# A helical minibinder against glycine cleavage system H protein

Target, a bacterial glycine cleavage system H protein: MNFPATLKYTKSHEWVKVLEGGLVEIGLTDYAQKELGDIVFINLPQPGDSISAGVSFADIESVKAVSDIFSPLTGTVKEINSAIQDSPESINKAPYEAWLIRAEGEIPQGELISAEEYQALLS

Starting binder, 65 residues: QSIFEYYAESPEAADEGYEYFRTSPEAQREMYEYFEERPAALARLLRLSPPFRAAWRALLRARAR

Predicted complex (target, then binder):
Amino acid sequence: MNFPATLKYTKSHEWVKVLEGGLVEIGLTDYAQKELGDIVFINLPQPGDSISAGVSFADIESVKAVSDIFSPLTGTVKEINSAIQDSPESINKAPYEAWLIRAEGEIPQGELISAEEYQALLS
Amino acid sequence: QSIFEYYAESPEAADEGYEYFRTSPEAQREMYEYFEERPAALARLLRLSPPFRAAWRALLRARAR
């Protein structure tokens, strides 16, 4: 499994990338997509929706399970990746390219861990 | 080629699939076994029929228990 060192992670298996301008890009880790199996449907929020740290902002359906996706920040959704709604298997193929939302807001201290810390959590 | 592929081809066909899915436990088992190996077809069917998607989610949750 691959855990890019340039990203931050959550204990609930989201990756987090801080973009220019304060936007935060969020997706599912390689571990999460492997545990879910083939992904067949994604429910995403809308731009302008409020999200809260530790609270589900989306959910994913695979051939075998339904799983919630949790926000690392409290703030506002700015963009959604509508292309993955049309092609949810993209999350399986390239999880670190398949961003789900871009949001702005605040990340509570302690919510994010390093790639090394995340990898240790899975062992 | 299974009739279940037909269900993933149009909204009208997907509604027929939903109606079949809800007729019996056997129908649910048949469709589950077919689509669990065919994620692309399942994805199409779920997008085409919100009632089917809701029923499929309920099936997944019931199986997880």
């Amino acid at each position: 499994m691959n855990f890019p060192a340039t990203l931050k992670y959550t204990k609930s298996h989201e990756w987090v990338k801080v973009l220019e301008g304060g936007l935060v890009e969020i997706g599912l880790t390689d571990y999460a997509q492997k545990e879910l199996g083939d992904i067949v449907f994604i429910n995403l929020p809308q731009p302008g929706d409020s999200i809260s740290a530790g609270v589900s902002f989306a959910d994913i359906e695979s051939v075998k399970a339904v799983s919630d996706i949790f926000s690392p920040l409290t703030g506002t959704v700015k963009e959604i990746n509508s292309a993955i709604q049309d092609s949810p298997e993209s999350i399986n193929k390239a999880p670190y390219e398949a961003w789900l939302i871009r949001a702005e807001g605040e990340i509570p201290q302690g919510e994010l861990i390093s790639a090394e810390e995340y990898q240790a959590l899975l062992s | 080629q299974s009739i279940f592929e037909y269900y993933a081809e149009s909204p009208e066909a997907a509604d027929e699939g939903y109606e079949y899915f809800r007729t019996s436990p056997e129908a649910q088992r048949e469709m589950y076994e077919y689509f669990e190996e065919r994620p692309a077809a399942l994805a199409r069917l779920l997008r085409l029929s919100p009632p089917f998607r809701a029923a499929w989610r309920a099936l997944l949750r019931a199986r997880a228990r």

The site lay across two strands of the target, one bearing Val40 and Phe41, the other Asp59 and Glu61. It extended to loop residues Asp38, Val63 and Lys64, to Ala65 and Val66, and to helical Asp86. The binder approached this mix of nonpolar and charged side chains mainly through its helices 4 and 5.

All structures and changes in binding described here came from computation, not from measurement. Each mutant was built on the baseline, the best design up to that point, and compared with it.

## The target's Asp38 and Val63 loops

The first mutant combined Pro39→Leu in binder helix 4 with Arg53→Leu in helix 5. Pro39 had rested on target Asp38, while Arg53 had lain against target Phe41 and formed a salt bridge with Glu61. The mutant was predicted to bind far more weakly and was dropped. It had no reliable placement on the target. Leucine cannot pair with a carboxylate, so losing the bridge may have mattered, although the proline mutation could also have contributed.

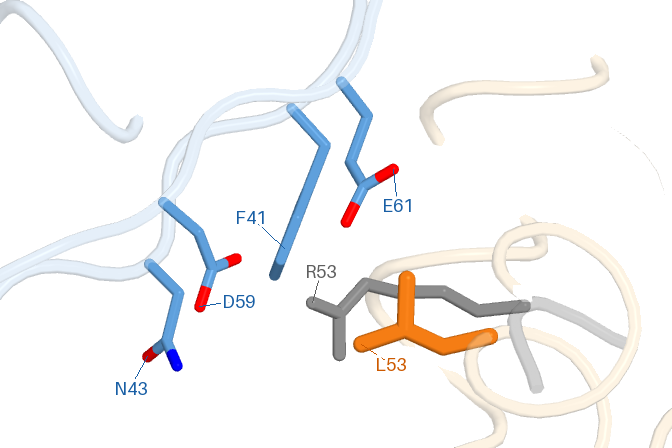
Arg53→Leu near target Phe41, Asn43, Asp59 and Glu61, with the old side chain gray, the new one orange and target residues blue. In every panel, a dashed line is a polar contact in that particular model; the discussion ignores those that don't recur across predictions.

Tyr32→Phe and Glu36→Gln altered two residues of helix 3 that had only grazed target Val63. Predicted affinity increased, and the pair became the baseline. Phe32 leaned on target Lys64, and Gln36 both touched Val63 and hydrogen-bonded to its backbone. Binder Trp56 gained contact with Val63 and a hydrogen bond to the Ser62 backbone, while Leu60 reached Val66. Shedding a hydroxyl and a negative charge may have let the binder settle closer to the loop, but the two effects were not separated.

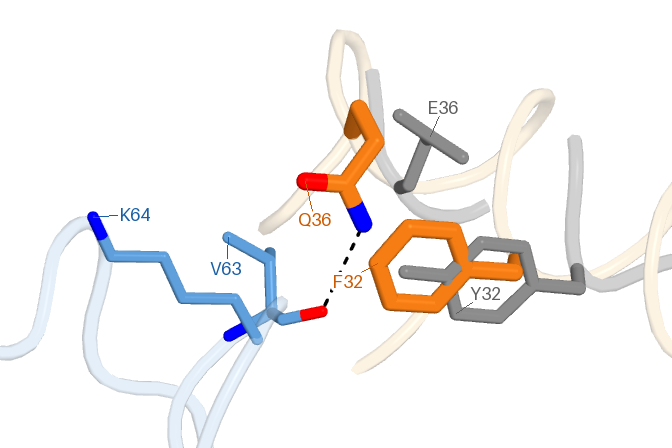
Glu36→Gln and Tyr32→Phe beside target Val63 and Lys64.

Pro39→Val replaced the proline lying on target Asp38, with no other mutation. This was predicted to impair binding, and proline stayed. Valine kept the Asp38 contact and added Val63, so the contacts did not explain the loss. Proline's rigid backbone, often well suited to the start of a helix, may have been what counted.

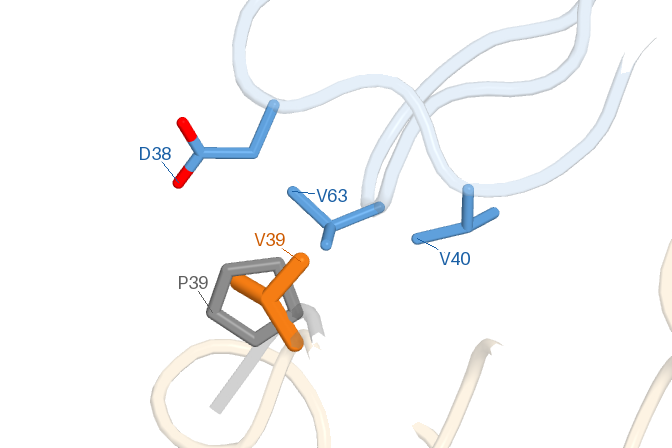
Pro39→Val with target Asp38, Val40 and Val63.

Gln36→Asp and Pro39→Tyr changed the binder's backbone hydrogen bond partner for target Val63 and its contact with Asp38. Predicted affinity decreased sharply, and neither was kept. The complex had no trustworthy arrangement. Aspartate is shorter than glutamine and lacks its side-chain hydrogen bond donor, while tyrosine is much bulkier than proline; either could have disturbed the fit.

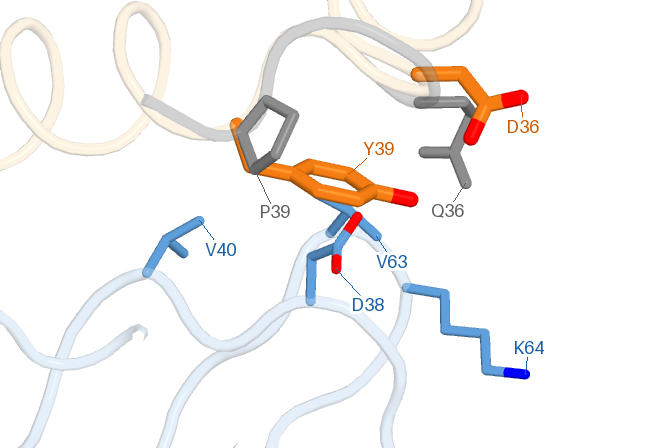
Pro39→Tyr and Gln36→Asp laid onto the baseline's pose, with target Asp38, Val40, Val63 and Lys64.

Gln36→Leu put a hydrocarbon in place of the amide that had bonded to the target's Val63 backbone. The mutant was predicted to bind more weakly and was set aside. Leucine still touched Val63, but the hydrogen bond was gone, as were binder Phe32's contact with Lys64 and Trp56's contacts with Ser62 and Val63. In this baseline, glutamine seemed to help hold its neighbors against the loop.

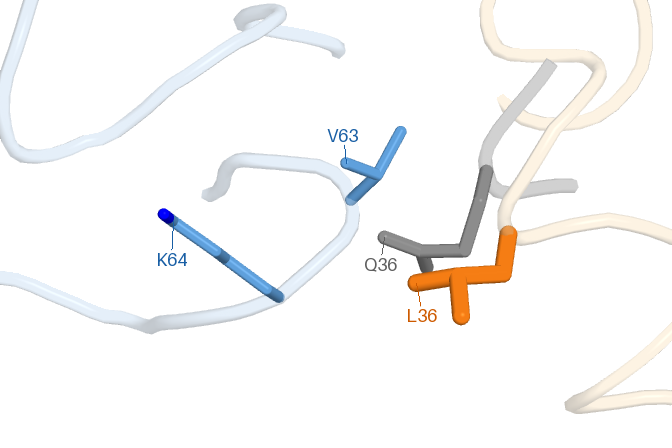
Gln36→Leu next to target Val63 and Lys64.

## Binder helix 5 over target Lys64 to Val66

Leu60→Gln made a polar residue of the leucine that had covered target Lys64, Ala65 and Val66. The mutation was predicted to be harmful, so leucine remained. Glutamine hydrogen-bonded to the backbones of Ser62 and Val63 but kept only Ala65 of the original contacts. Binder Phe32 also left Lys64, and Trp56 lost its bond to Ser62. The new hydrogen bonds apparently did not repay the lost nonpolar packing.

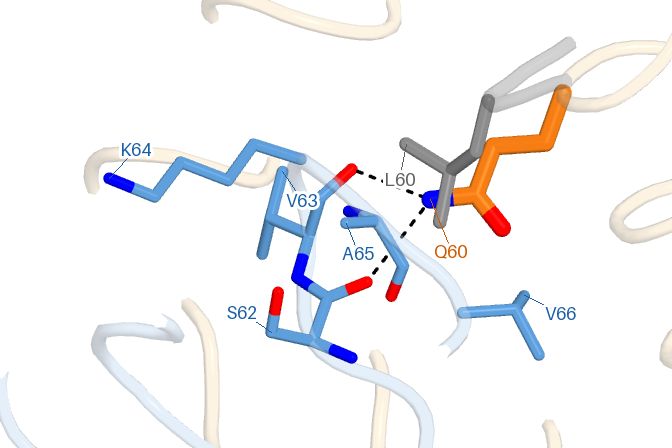
Leu60→Gln along target Ser62 to Val66.

Leu60→Phe came with Arg61→Asn, enlarging the residue over that same patch and shortening one that had lain on target Val66. Predicted affinity decreased, leaving the baseline unchanged. Phenylalanine kept leucine's partners, but Asn61 made no lasting contact. Binder Arg53 no longer packed against Glu61, and Trp56 lost its Ser62 bond. The ring may have shifted the helix, or asparagine may simply have been too short.

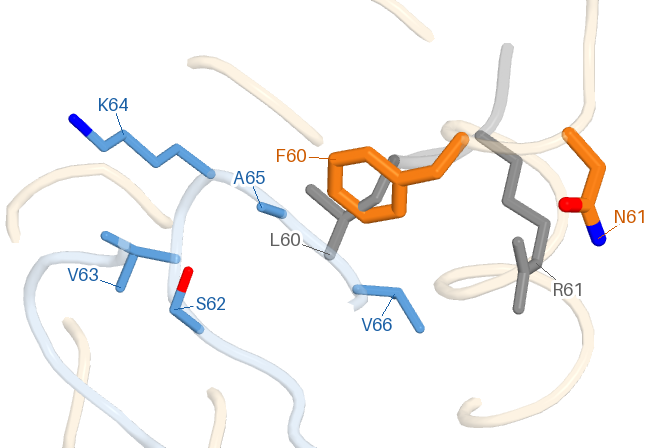
Leu60→Phe and Arg61→Asn with target Ser62 to Val66.

## Helices 3 and 4 and the target's Val40–Phe41 strand

Pro39→Asn and Arg47→Trp replaced binder residues that had touched target Asp38 and Phe41, respectively. Together they were predicted to impair binding severely and were discarded. No dependable bound structure emerged. A rigid indole might fit poorly where flexible arginine had lain, but the loss of proline was an equally plausible cause.

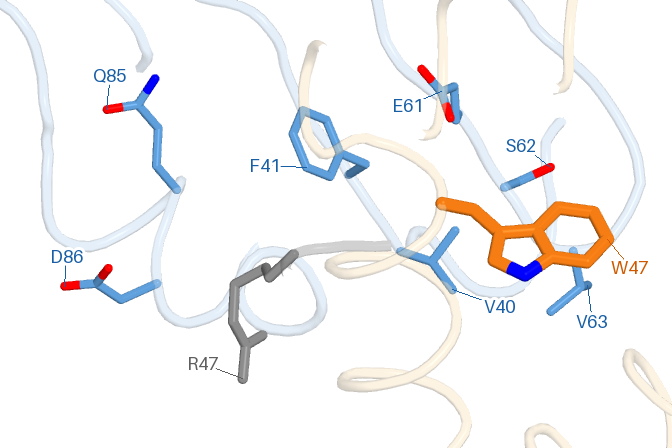
Arg47→Trp laid onto the baseline's pose, with target residues including Val40, Phe41, Gln85 and Asp86.

Glu33→Asp shortened an acidic residue in helix 3 that had made no persistent contact with the target. It was predicted to be harmless but brought no clear gain, and was not carried forward. Aspartate also stayed clear of the target, as might be expected of a conservative change outside the interface.

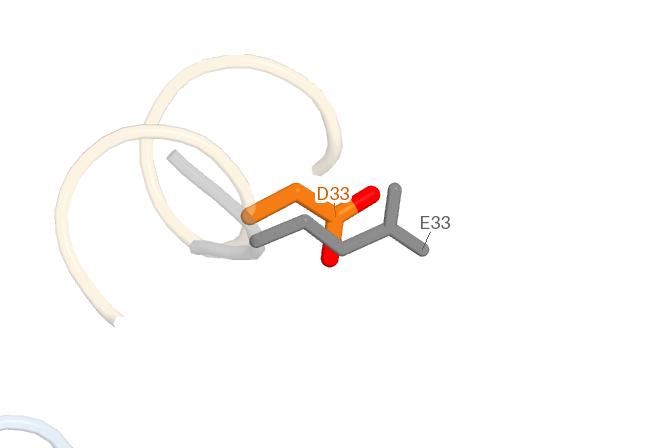
Glu33→Asp, with no target residue close enough to be drawn.

Leu42→Trp and Leu46→Gln changed two leucines in helix 4. Both had touched target Val40, with Leu42 also meeting Val63 and Leu46 meeting Phe41. The mutant was predicted to bind much more weakly and was abandoned. Its position on the target was uncertain. Crowding by tryptophan, or a polar amide against hydrophobic side chains, could each have spoiled this patch.

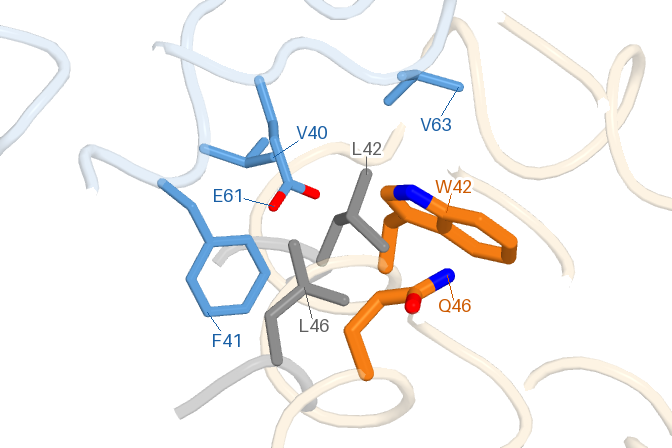
Leu46→Gln and Leu42→Trp facing target Val40, Phe41, Glu61 and Val63.

Pro39→Glu was paired with Arg53→Met. The proline had sat on target Asp38; the arginine had lain against Phe41 and Glu61 and formed salt bridges with Asp59 and Glu61. Predicted affinity decreased steeply, and the baseline stood. No convincing complex was obtained. The pair put an acid beside an acid and removed a positive charge from between two others, so either mutation may have been costly.

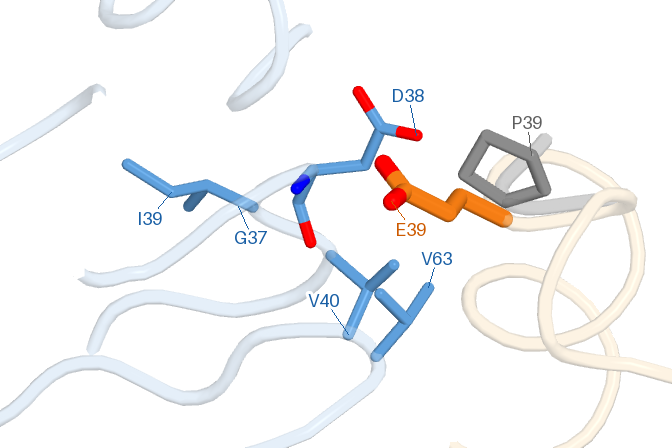
Pro39→Glu laid onto the baseline's pose, near target Gly37 to Val40 and Val63.

Ala43→Arg lengthened a small helix 4 residue that had touched only target Val40. The mutation was predicted to improve binding and entered the baseline. Arginine kept Val40, hydrogen-bonded to the Ile39 backbone, reached Pro88 and Glu89, and formed a salt bridge with the latter. Its reach and charge probably outweighed the losses elsewhere: binder Arg53's bridge to Asp59, and Trp56's contacts with Ser62 and Val63.

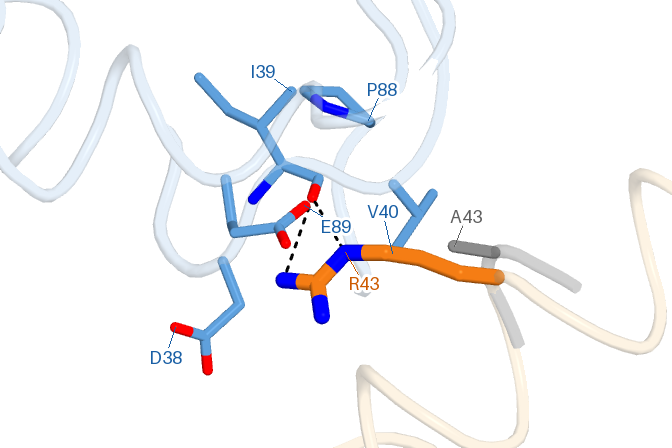
Ala43→Arg among target Asp38, Ile39, Val40, Pro88 and Glu89.

## The target's Asp59–Val66 stretch and its surroundings

Gln36→Arg and Arg61→Ala replaced the binder's hydrogen bond donor to target Val63 and a side chain resting on Val66. They were predicted to be very harmful and were not retained. Arg36 only brushed Val63, and Ala61 had no stable contact. Binder Phe32 lost Lys64, and Leu42 lost Val63. Repulsion between Arg36 and target Lys64 was one possible cause, the uncovering of Val66 another.

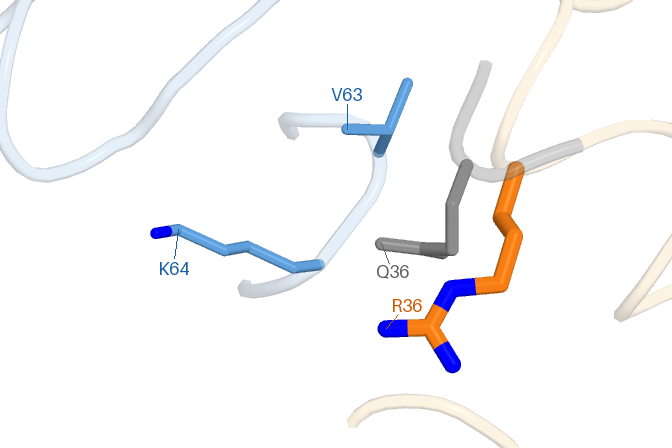
Gln36→Arg beside target Val63 and Lys64.

Leu46→Lys accompanied Arg57→Asn. The leucine had covered target Val40 and Phe41, while the arginine had formed salt bridges with Asp59 and Glu61 and lain along Glu61 and Val66. Predicted affinity decreased greatly, so both original residues stayed. The mutant could not be placed with confidence. It probably suffered from a charge on a nonpolar patch, a missing charge at an acidic one, or both.

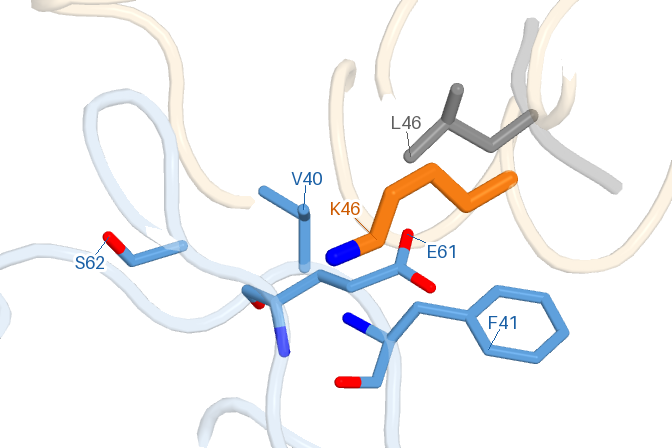
Leu46→Lys laid onto the baseline's pose, with target Val40, Phe41, Glu61 and Ser62.

Gln36→Leu was tried again, now with Arg43 in the binder; glutamine had still been touching target Val63 and bonding to its backbone. This mutant was predicted to bind more tightly and became the baseline. Leu36 lay against both Val63 and Lys64, and binder Pro39 gained Val63, though Leu42 lost Val40. Arg43 moved its backbone hydrogen bond from Ile39 to Val40 and traded packing on Glu89 for Phe41.

Only position 43 distinguished this from the earlier Gln36→Leu mutant. Arg43 may have anchored the binder well enough to make the glutamine's hydrogen bond dispensable, letting leucine's packing pay off.

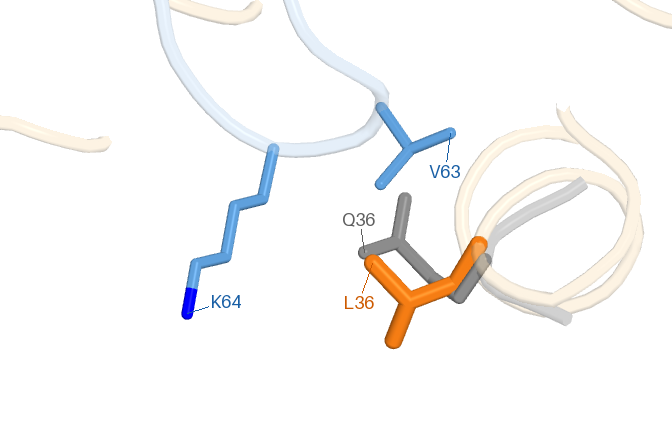
Gln36→Leu against target Val63 and Lys64.

Trp56→Tyr and Arg63→Leu changed two helix 5 residues that had no regular target contact in this baseline. The pair was predicted to be helpful and was adopted. Neither new residue made a lasting contact either, so the interface offered no explanation. An effect on the binder's own packing was possible.

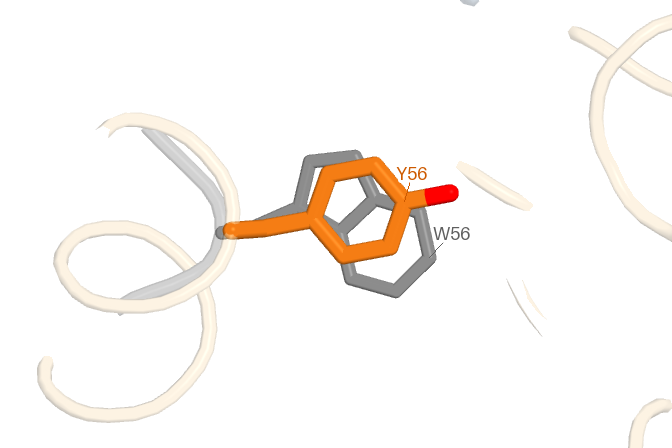
Trp56→Tyr, with no target residue near enough to be drawn.

Phe32→Leu was combined with Arg43→Ala. Phe32 had leaned on target Lys64; Arg43 had bonded to the backbones of Val40 and Gln85 and lain against Val40, Phe41 and Pro88. The mutant was predicted to bind far more weakly and was rejected. Leu32 had no steady partner, Ala43 reached only Val40, and binder Pro39 lost Val63. Gains by binder Leu42 on Val40, Arg47 at the Gln85 backbone and Arg53 on Glu61 did not compensate. Given the earlier result at position 43, the missing arginine was the likelier cause.

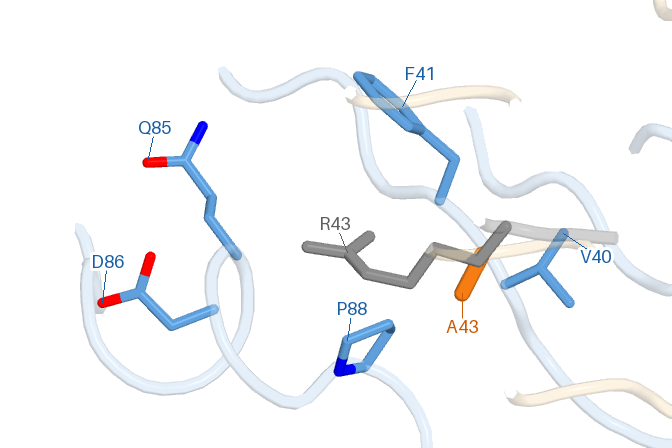
Arg43→Ala with target Val40, Phe41, Gln85, Asp86 and Pro88.

Phe32→Leu next came with Arg57→Lys, changing the ring on target Lys64 and the arginine that had paired with Asp59 and Glu61 and touched Val66. Predicted affinity increased, and both mutations joined the baseline. Leu32 again made no steady contact, but Lys57 preserved all the arginine's interactions, and binder Arg61 gained a salt bridge to Asp59. The slimmer lysine may have made room for that bridge, though neither mutation was tested alone. Leu32's presence here further implicated Arg43→Ala in the preceding loss.

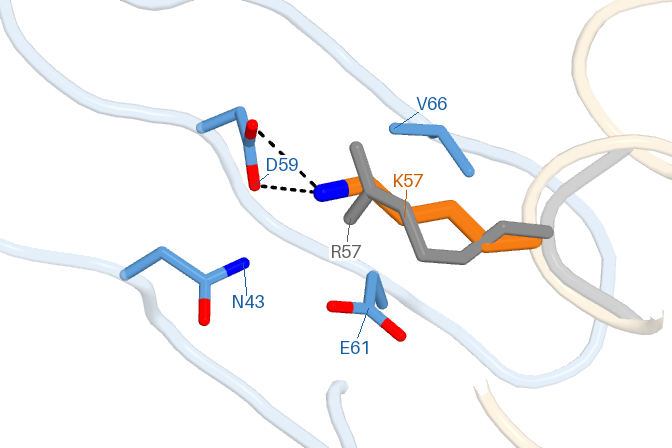
Arg57→Lys near target Asn43, Asp59, Glu61 and Val66.

Arg53→Trp replaced a binder residue that had lain on target Phe41, hydrogen-bonded to Asn43 and formed a salt bridge with Glu61. It was predicted to impair binding strongly, and arginine was kept. Tryptophan touched Phe41 and Glu61 and hydrogen-bonded to Glu61, but lost the salt bridge and the Asn43 bond. A neutral side chain seemed a poor substitute here, consistent with the paired mutants carrying leucine or methionine.

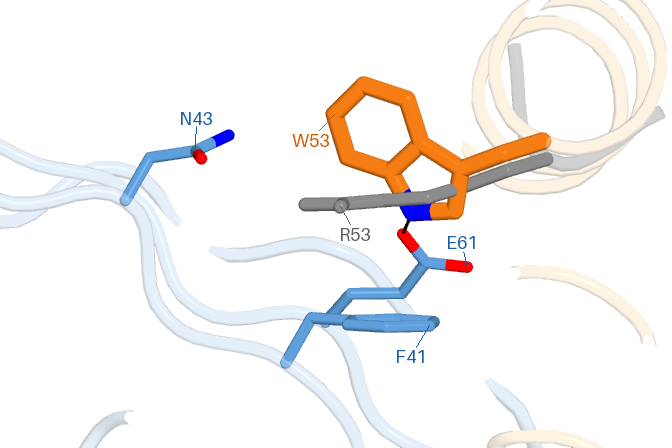
Arg53→Trp with target Phe41, Asn43 and Glu61.

## The resulting interface

The best design carried Tyr32→Leu, Glu36→Leu, Ala43→Arg, Trp56→Tyr, Arg57→Lys and Arg63→Leu. It was predicted to bind far more tightly than the starting binder, and its interface was modelled with confidence.

Its sequence: QSIFEYYAESPEAADEGYEYFRTSPEAQREMLEYFLERPAALRRLLRLSPPFRAAYKALLRALAR

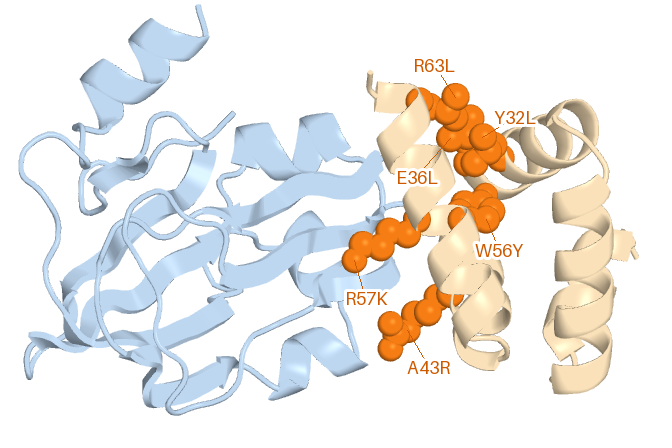
The whole final complex, with the target pale blue, the binder pale orange and side chains that differ from the start as orange spheres.

The predictions favored nonpolar side chains of moderate size over the target's hydrophobic residues: binder Leu42 on Val40 and Val63, Leu46 on Phe41, and Leu60 across Lys64 to Val66. They preferred Pro39 beside target Asp38 and Val63. At position 36, leucine was favored with Arg43 present, and glutamine without it.

Around these, the predictions favored long, positively charged residues. Binder Arg43 lay across Val40, Phe41 and Pro88 and bonded to the backbones of Val40, Gln85 and Asp86, while Arg47 also rested on Phe41. Arg53 paired with target Glu61, Lys57 with Asp59 and Glu61, and Arg61 with Asp59 and Asp68.

Single mutations argued against replacing Pro39 with valine, Leu60 with glutamine or Arg53 with tryptophan, even though each made new contacts. Paired mutations gave less certain warnings against bulk at positions 42 and 47, polar side chains at 46, charge at 36, and short neutral residues at 43, 57 and 61. Overall, the predictions favored keeping the target's nonpolar patches covered and its acidic strand residues paired with positive charge.